Side-chain edits to a minibinder against the chromophore lyase CpcS/CpeS

The target, the chromophore lyase CpcS/CpeS from Spirulinaceae, has the sequence: MSGLFYKPMDIEQFFAQSEGKWFSQRTDYQLATQQADNGKAELTVTCLSATEPSVVQLAERAGIAADQVGGGLQTSWDTSQDWQQPQQLGSALLVVVPTGDRAGTLLRSVGTEFAQGHYAINADASLTLSVISDGCHMEERLWFASENLRLRTSTVKRGESFKRVAFYSEIRRLPPSA

The starting design, a minibinder of 69 residues, has the sequence: MEEEIKRLEREVEELSDKMSEMQRQSARVMLNMLREVAEDGEDDEDAKVVFEIFAENLVRFLKLIKEQN

Computed backbone of the complex, before any changes:
């Protein structure tokens, strides 16, 4: 009975479980100002094959051979349902380059910004993403609390100082049933 | 920090039979995050704040489990 529920064991499985539409709520904490802020967004998460043109182009930009690419993930967000914020639309592309069974290089593109870092599937089946950009170390940890509930933390450090911590609760939006 | 982790570990174990396997995994991830912050930041005021935020989220998660029975 060990196969009665899904537990992602590699990045491909993690991305597959992430695919879909999500309602995301966050609480942000700014450590220097001790201010908390809340936000909402709708997310659309799409798995991309290693041969998808946008995936290939990002890998080429990083000098990564096509046969090393493991695939990609596109996340689009829309904050229209958060009446306390201006409407913001955006997307991010992740491309993964496995270097082991559960870890590898992470390529990230947001708008015109490019960054390189690492990913790992931890022993507890959570995913850690880490990127250094602009002198800040950004780290996210993602895991599933149920098939339709994903939890995520995000930290930003500059040097040894935490600058920001955020916690996200993301609930899968299911298509209307028949 | 260590005492709070041990208290939360006990509470997670006491609620374990009311959780699905994915919920138990989520509690484990949150406990692991607490241990990681505690190991790296015992003498760091910012790390203590991060620890409390993560601990509050685990407490809230456990409260939801209790409410679902």
């Amino acid at each position: 009975m060990s196969g009665l529920f899904y537990k992602p064991m590699d990045i491909e499985q993690f991305f597959a479980q992430s695919e879909g539409k999500w309602f995301s709520q966050r609480t942000d904490y700014q450590l220097a100002t001790q201010q908390a802020d809340n936000g909402k967004a709708e997310l659309t998460v799409t798995c991309l094959s290693a041969t998808e043109p946008s995936v290939v182009q990002l890998a080429e930009r990083a000098g990564i051979a096509a046969d090393q690419v493991g695939g990609g993930l596109q996340t689009s967000w829309d904050t229209s349902q958060d009446w306390q914020q201006p409407q913001q639309l955006g997307s991010a592309l992740l491309v993964v380059v496995p270097t082991g069974d559960r870890a590898g290089t992470l390529l990230r593109s947001v708008g015109t910004e490019f960054a390189q870092g690492h990913y790992a599937i931890n022993a507890d089946a959570s995913l850690t993403l880490s990127v250094i950009s602009d002198g800040c170390h950004m780290e996210e940890r993602l895991w599933f609390a149920s098939e339709n509930l994903r939890l995520r933390t995000s930290t930003v450090k500059r040097g040894e100082s935490f600058k920001r911590v955020a916690f996200y609760s993301e609930i899968r939006r299911l298509p209307p049933s028949a | 920090m260590e005492e709070e982790i041990k208290r939360l570990e006990r509470e997670v174990e006491e609620l374990s039979d009311k959780m699905s396997e994915m919920q138990r995994q989520s509690a484990r991830v949150m406990l692991n995050m607490l241990r990681e912050v505690a190991e790296d930041g015992e003498d760091d005021e910012d790390a203590k704040v991060v620890f409390e935020i993560f601990a509050e989220n685990l407490v809230r998660f456990l409260k939801l489990i209790k409410e679902q029975n």

The site lies mostly on the target's β-strands. Helix 2 of the binder gathers S26, V29, M30 and M33 around target W143, while its N32 hydrogen-bonds to target D124 and its E36 forms a salt bridge with target R141. Helix 3 covers a largely hydrophobic patch made of target Y29, L31, T153, F162, V165 and F167.

All structures and binding effects described here are predicted by a model, and none is an experimental observation. Each round edits the baseline, meaning the best design so far. Residues belong to the binder unless they are marked as the target's.

Round 1. S26F+N57V underperforms the starting design by a wide margin in silico. In the baseline, S26 hydrogen-bonds to target W143 and rests against target A145, while N57 touches target F167. The variant cannot be placed reliably on the target. Phenylalanine lacks the serine hydroxyl and may be too large for its space, although the effect of N57V cannot be separated out.

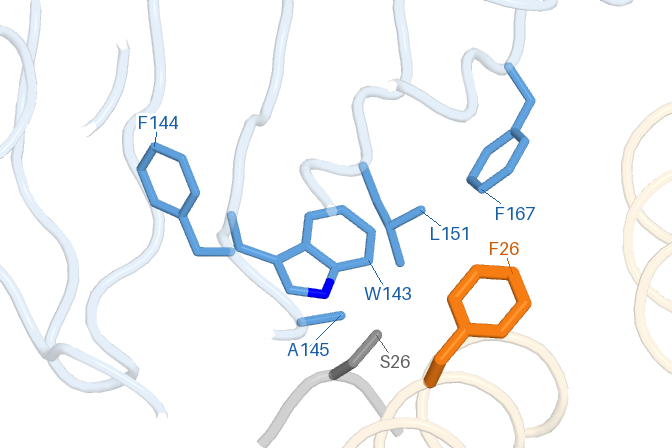
S26F near target W143, A145 and F167, with the old side chain in gray, the new one in orange and target residues in blue. Here and below, any dashes link polar atoms that lie close in one sampled model; the discussion ignores those that don't recur across predictions.

Round 2. M30R+N57D+R60F brings a large predicted loss. M30 originally lies against target W143 and N57 against target F167, whereas R60 has no consistent partner. No dependable complex emerges for the variant. The cost of burying new charges beside two aromatic rings is a plausible cause, but no single edit can be blamed.

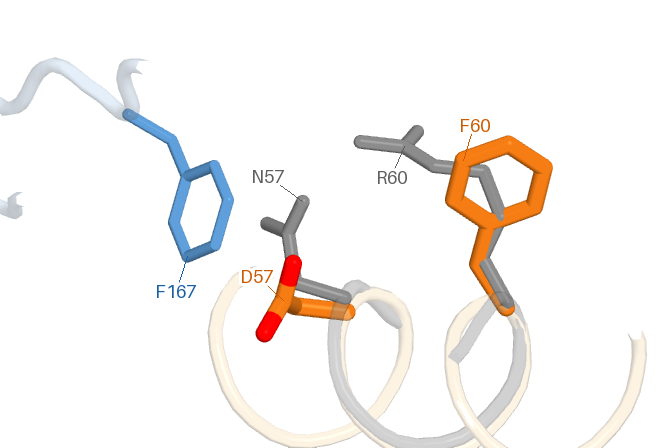
N57D and R60F, shown with target F167.

Round 3. With M33Y alone, the design falls far below the baseline in silico. Methionine fits among target R141, W143 and T153, and replacing it leaves the binding mode uncertain. This suggests that the space accommodates a flexible aliphatic chain much more readily than a broad, rigid ring.

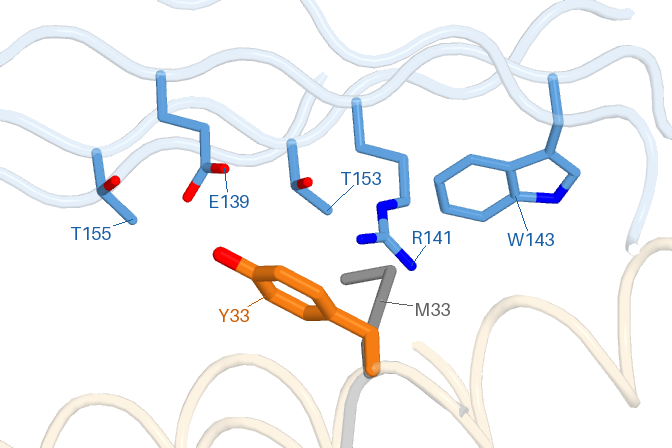
M33Y among target R141, W143, T153 and T155.

Round 4. V29Y produces a large predicted loss. The valine sits against target D124, S126 and W143, and the tyrosine variant has no well-defined placement. A compact residue here probably lets helix 2 approach the target closely, where a ring would hold it away.

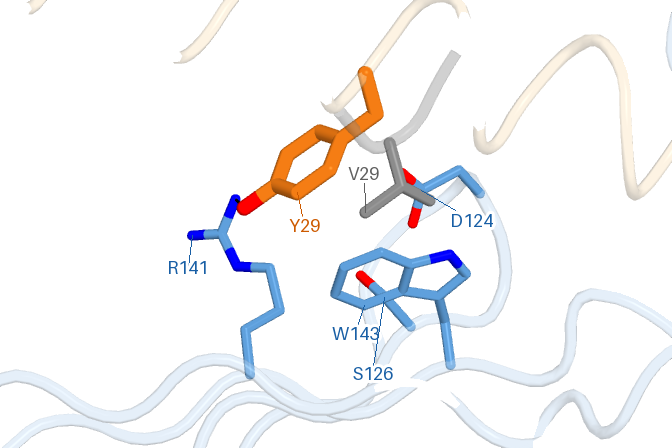
V29Y beside target D124, S126, R141 and W143.

Round 5. V29H+D46Y underperforms severely in silico. It replaces the same valine along with the aspartate that meets target L31 and F162, and the resulting complex is too uncertain for new contacts to be read. The result agrees with a poor tolerance for rings at position 29, though D46Y may contribute.

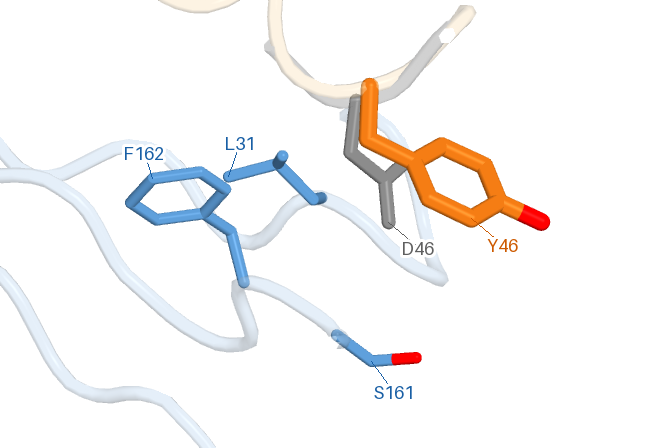
D46Y with target L31, S161 and F162.

Round 6. Q25L+N32D+I53L gives a predicted loss. Residue 25 shifts from target K7 to target F5, and L53 keeps its contact with target Y29 while adding target F167. Elsewhere, D40 gains a salt bridge to target K157, F54 reaches target F167, and D46 parts from target F162. At position 32, the hydrogen bond to target D124 gives way to two negative charges in close proximity. That repulsion may outweigh the added contacts, although N32D is not tested alone.

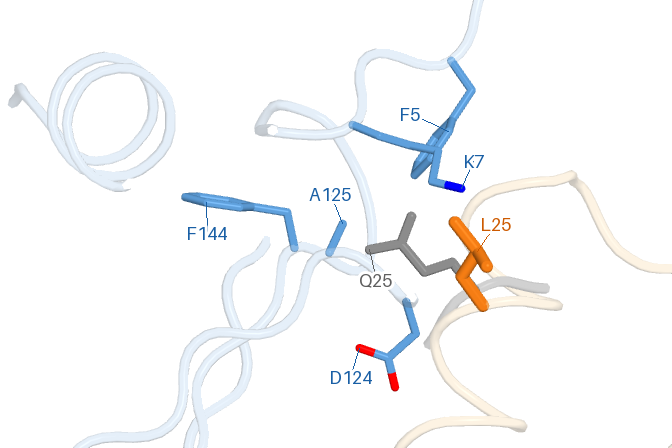
Q25L near target F5, K7 and D124.

Round 7. E21W+M33F leads to a large predicted loss. E21 has no regular contact with the target, M33 lies against target R141, W143 and T153, and the variant finds no convincing position. If residue 33 is responsible, as round 3 makes plausible, the difficulty is the ring itself rather than the hydroxyl of tyrosine.

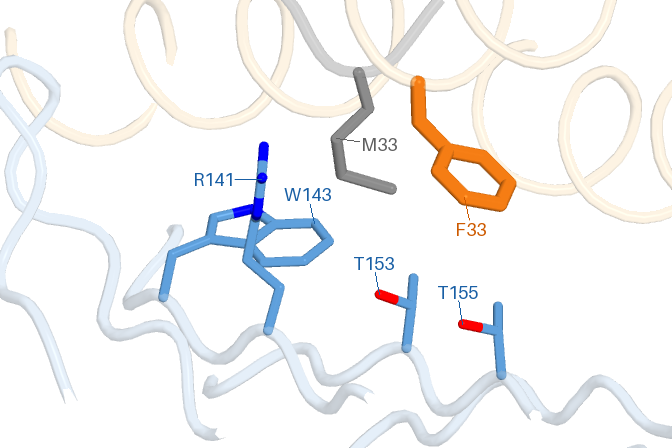
M33F among target R141, W143, T153 and T155.

Round 8. For M22I+V50I+I53L, the predicted loss is large. In the baseline, M22 touches target F144, S146 and E147, V50 meets target F162 and V165, and I53 meets target Y29. All three stay hydrophobic, yet no trustworthy arrangement remains. Side-chain shape may therefore matter at one or more of these positions. The starting design is still the baseline.

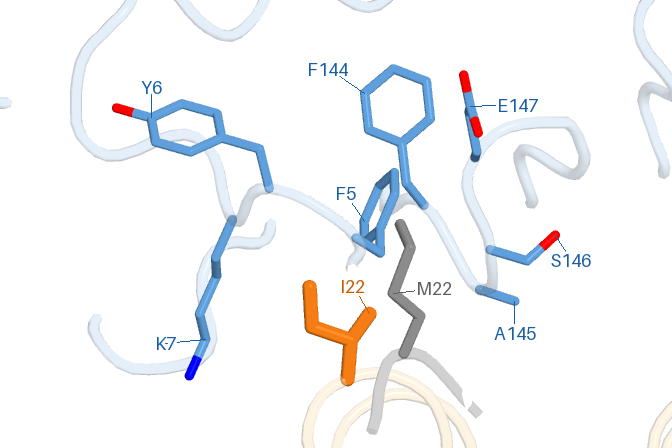
M22I beside target F144, A145, S146 and E147.

Round 9. E21P outperforms the baseline in silico and is carried forward. Where glutamate has no stable contact, proline lies against target F5, near the target's N-terminus. Proline often pairs well with aromatic rings, which may explain the gain. It usually disrupts a helix, but position 21 is at the very start of helix 2, where it is more easily tolerated.

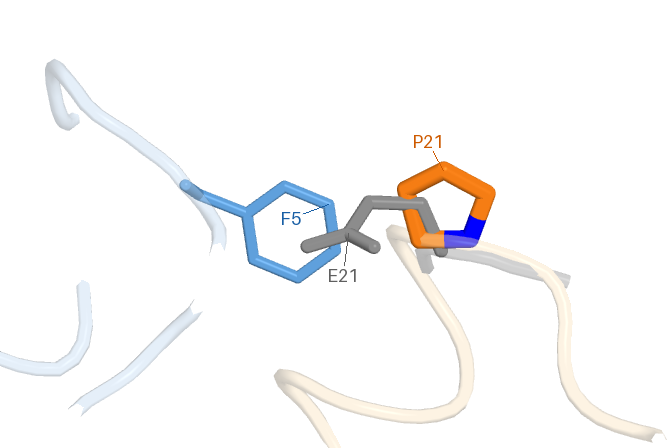
E21P with target F5.

Round 10. R28E+M33I yields a predicted gain, and both edits join the baseline. Residue 28 leaves target D124 and only grazes target F5. I33 retains the contacts with target R141 and W143 but no longer reaches target T153. Meanwhile, M22 picks up target Y6, and Q25 touches target L4 and hydrogen-bonds to the backbone of target F5. Closer engagement of the target's N-terminal segment may underlie the gain, which cannot be assigned to either edit. Isoleucine is at least tolerated at a position where both aromatic variants fare badly.

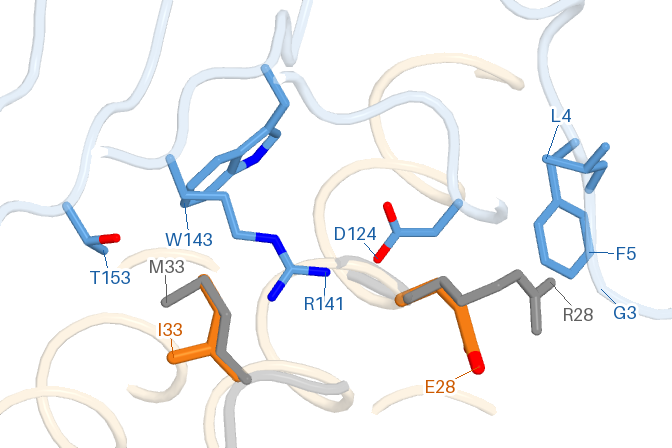
M33I and R28E with target F5, D124, R141, W143 and T153.

Round 11. N57H leaves predicted binding essentially unchanged and is not adopted in this round. Histidine preserves the contact with target F167 and adds a hydrogen bond to target Y29. Q25 also bonds to the backbone of target G3, and E28 settles against target G3 and F5, but V49 loses touch with target Y29. Added contacts evidently do not guarantee an improvement.

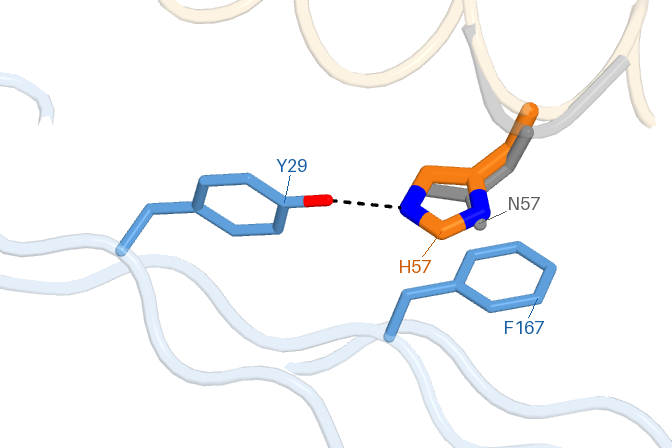
N57H with target Y29 and F167.

Round 12. M22Q+F54P+F61L greatly underperforms the baseline in silico. Beforehand, M22 contacts target Y6, F144 and S146, F54 covers target T153 and T155, and F61 just brushes target A145. Afterwards the binder's placement is unresolved. Proline is a likely culprit, since it removes an interface ring and interrupts backbone hydrogen bonding in the middle of helix 3, but the other edits may share the blame.

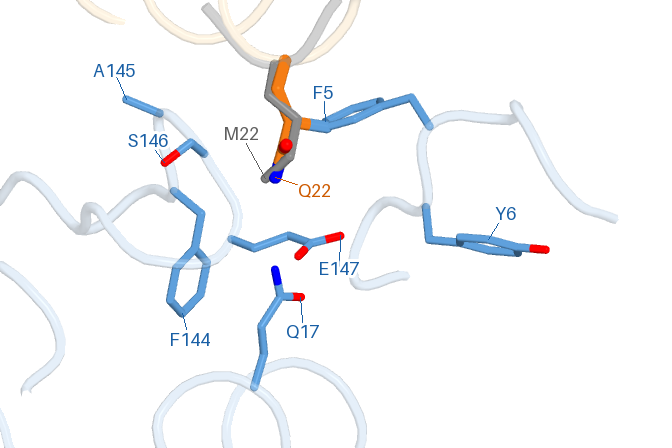
M22Q near target Y6, F144 and S146.

Round 13. S20Y+M30W results in a large predicted loss. Loop residue 20 makes no lasting contact in either form. W30 keeps methionine's contacts with target W143 and F167 and adds target T153, but Q25 loses its hydrogen bond to the backbone of target F5 and its packing against target F5 and Y6. The bulky indole may shift helix 2 enough to loosen that edge of the interface, though an effect of S20Y is not excluded.

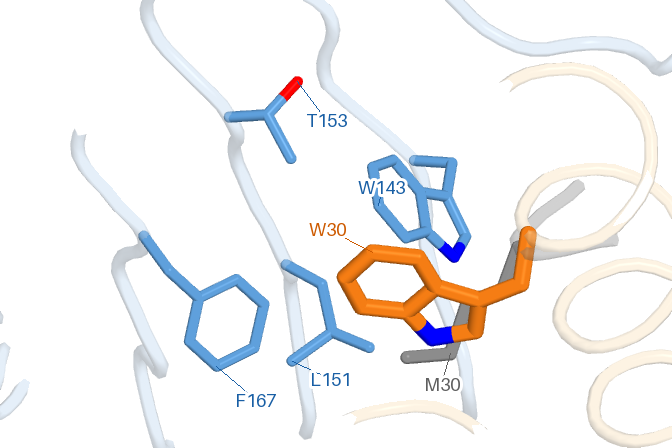
M30W among target W143, L151, T153 and F167.

Round 14. D46E+I53F+N57H outperforms the baseline in silico, and all three edits are kept. E46 still touches target L31, and its longer side chain now packs against and hydrogen-bonds to target S161, with another bond to the backbone of target F162. Whereas I53 meets only target Y29, F53 spreads across two strands, covering target T27, D28, Y29, V165, A166 and F167. Residue 57 stays on target F167. Because N57H alone is neutral, the gain probably comes from position 46, position 53 or the combination.

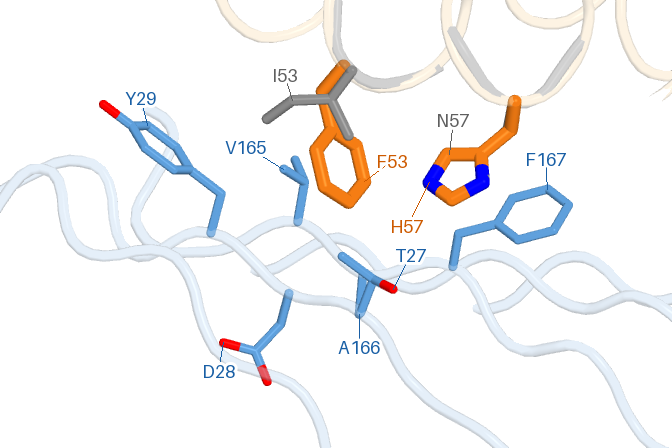
I53F and N57H with target T27, D28, Y29, V165, A166 and F167.

Round 15. E39A+D40E+V49I performs about level with the baseline in silico and is set aside. Residue 39 has no persistent contact before or after, and residue 49 remains against target Y29. Unlike the aspartate it replaces, E40 forms a salt bridge with target K157 and touches target F162. The contacts do not explain why these additions bring no net benefit.

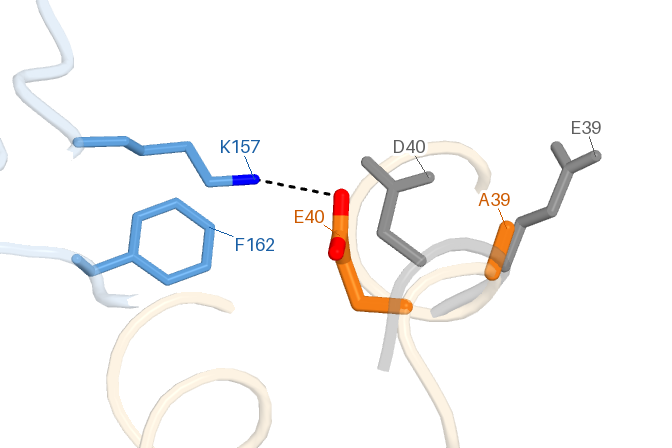
D40E and E39A with target K157 and F162.

Round 16. F53K causes a large predicted loss, so phenylalanine stays. Without the ring that spans target T27 to Y29 and target V165 to F167, the model offers no reliable complex. Lysine presumably cannot reproduce that flat packing surface, and it brings a charge into a mostly nonpolar patch.

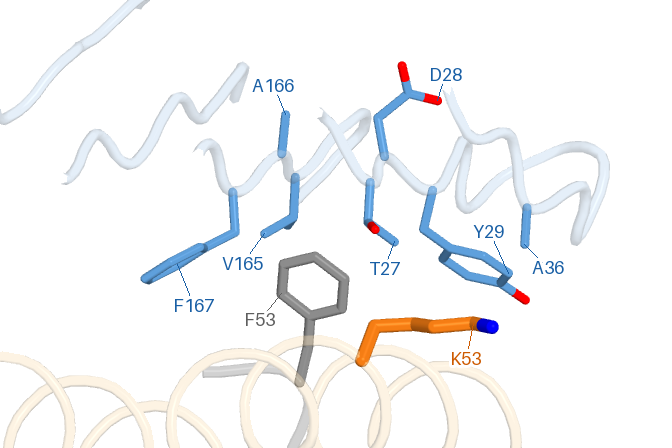
F53K beside target T27, Y29, V165 and F167.

The best design overall is that of round 14, which carries E21P+R28E+M33I+D46E+I53F+N57H. It far outperforms the starting design in silico, and its interface is predicted with confidence.

Its sequence is: MEEEIKRLEREVEELSDKMSPMQRQSAEVMLNILREVAEDGEDDEEAKVVFEFFAEHLVRFLKLIKEQN

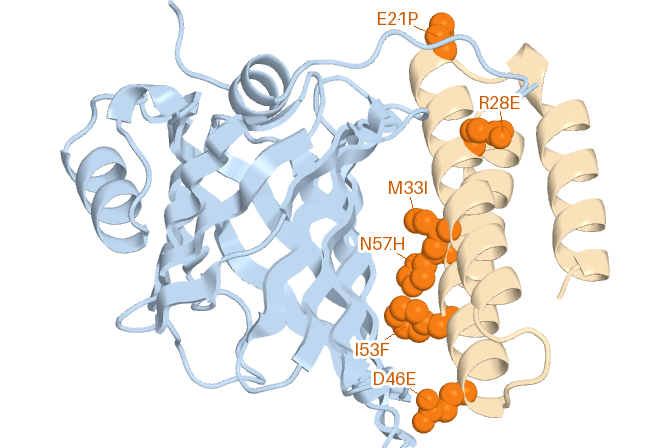
The whole final complex, with the target in pale blue, the binder in pale orange and the side chains that differ from the start as orange spheres.

Taken together, the predictions favor a binder that surrounds target W143 with small or aliphatic side chains from helix 2: a hydrogen-bonding serine at 26, valine at 29, methionine at 30 and isoleucine at 33. Around this core, M22 covers target F144 to S146, N32 offers a neutral amide to target D124, and E36 pairs with target R141. Q25 engages the target's N-terminal segment. Proline is favored at 21, although its contact with target F5 does not persist in the final model.

On helix 3, the predictions favor aromatic packing, most clearly from phenylalanine at 53 against target Y29, V165 and F167. V49, V50 and F54 complete the hydrophobic face, glutamate at 46 reaches target S161 and F162, and asparagine and histidine serve about equally at 57. Single edits argue against tyrosine at 29 or 33 and lysine at 53. With less certainty, combined edits also warn against other rings at 26, 29, 30 and 33, a charge at 30, an acid facing target D124, and proline within helix 3.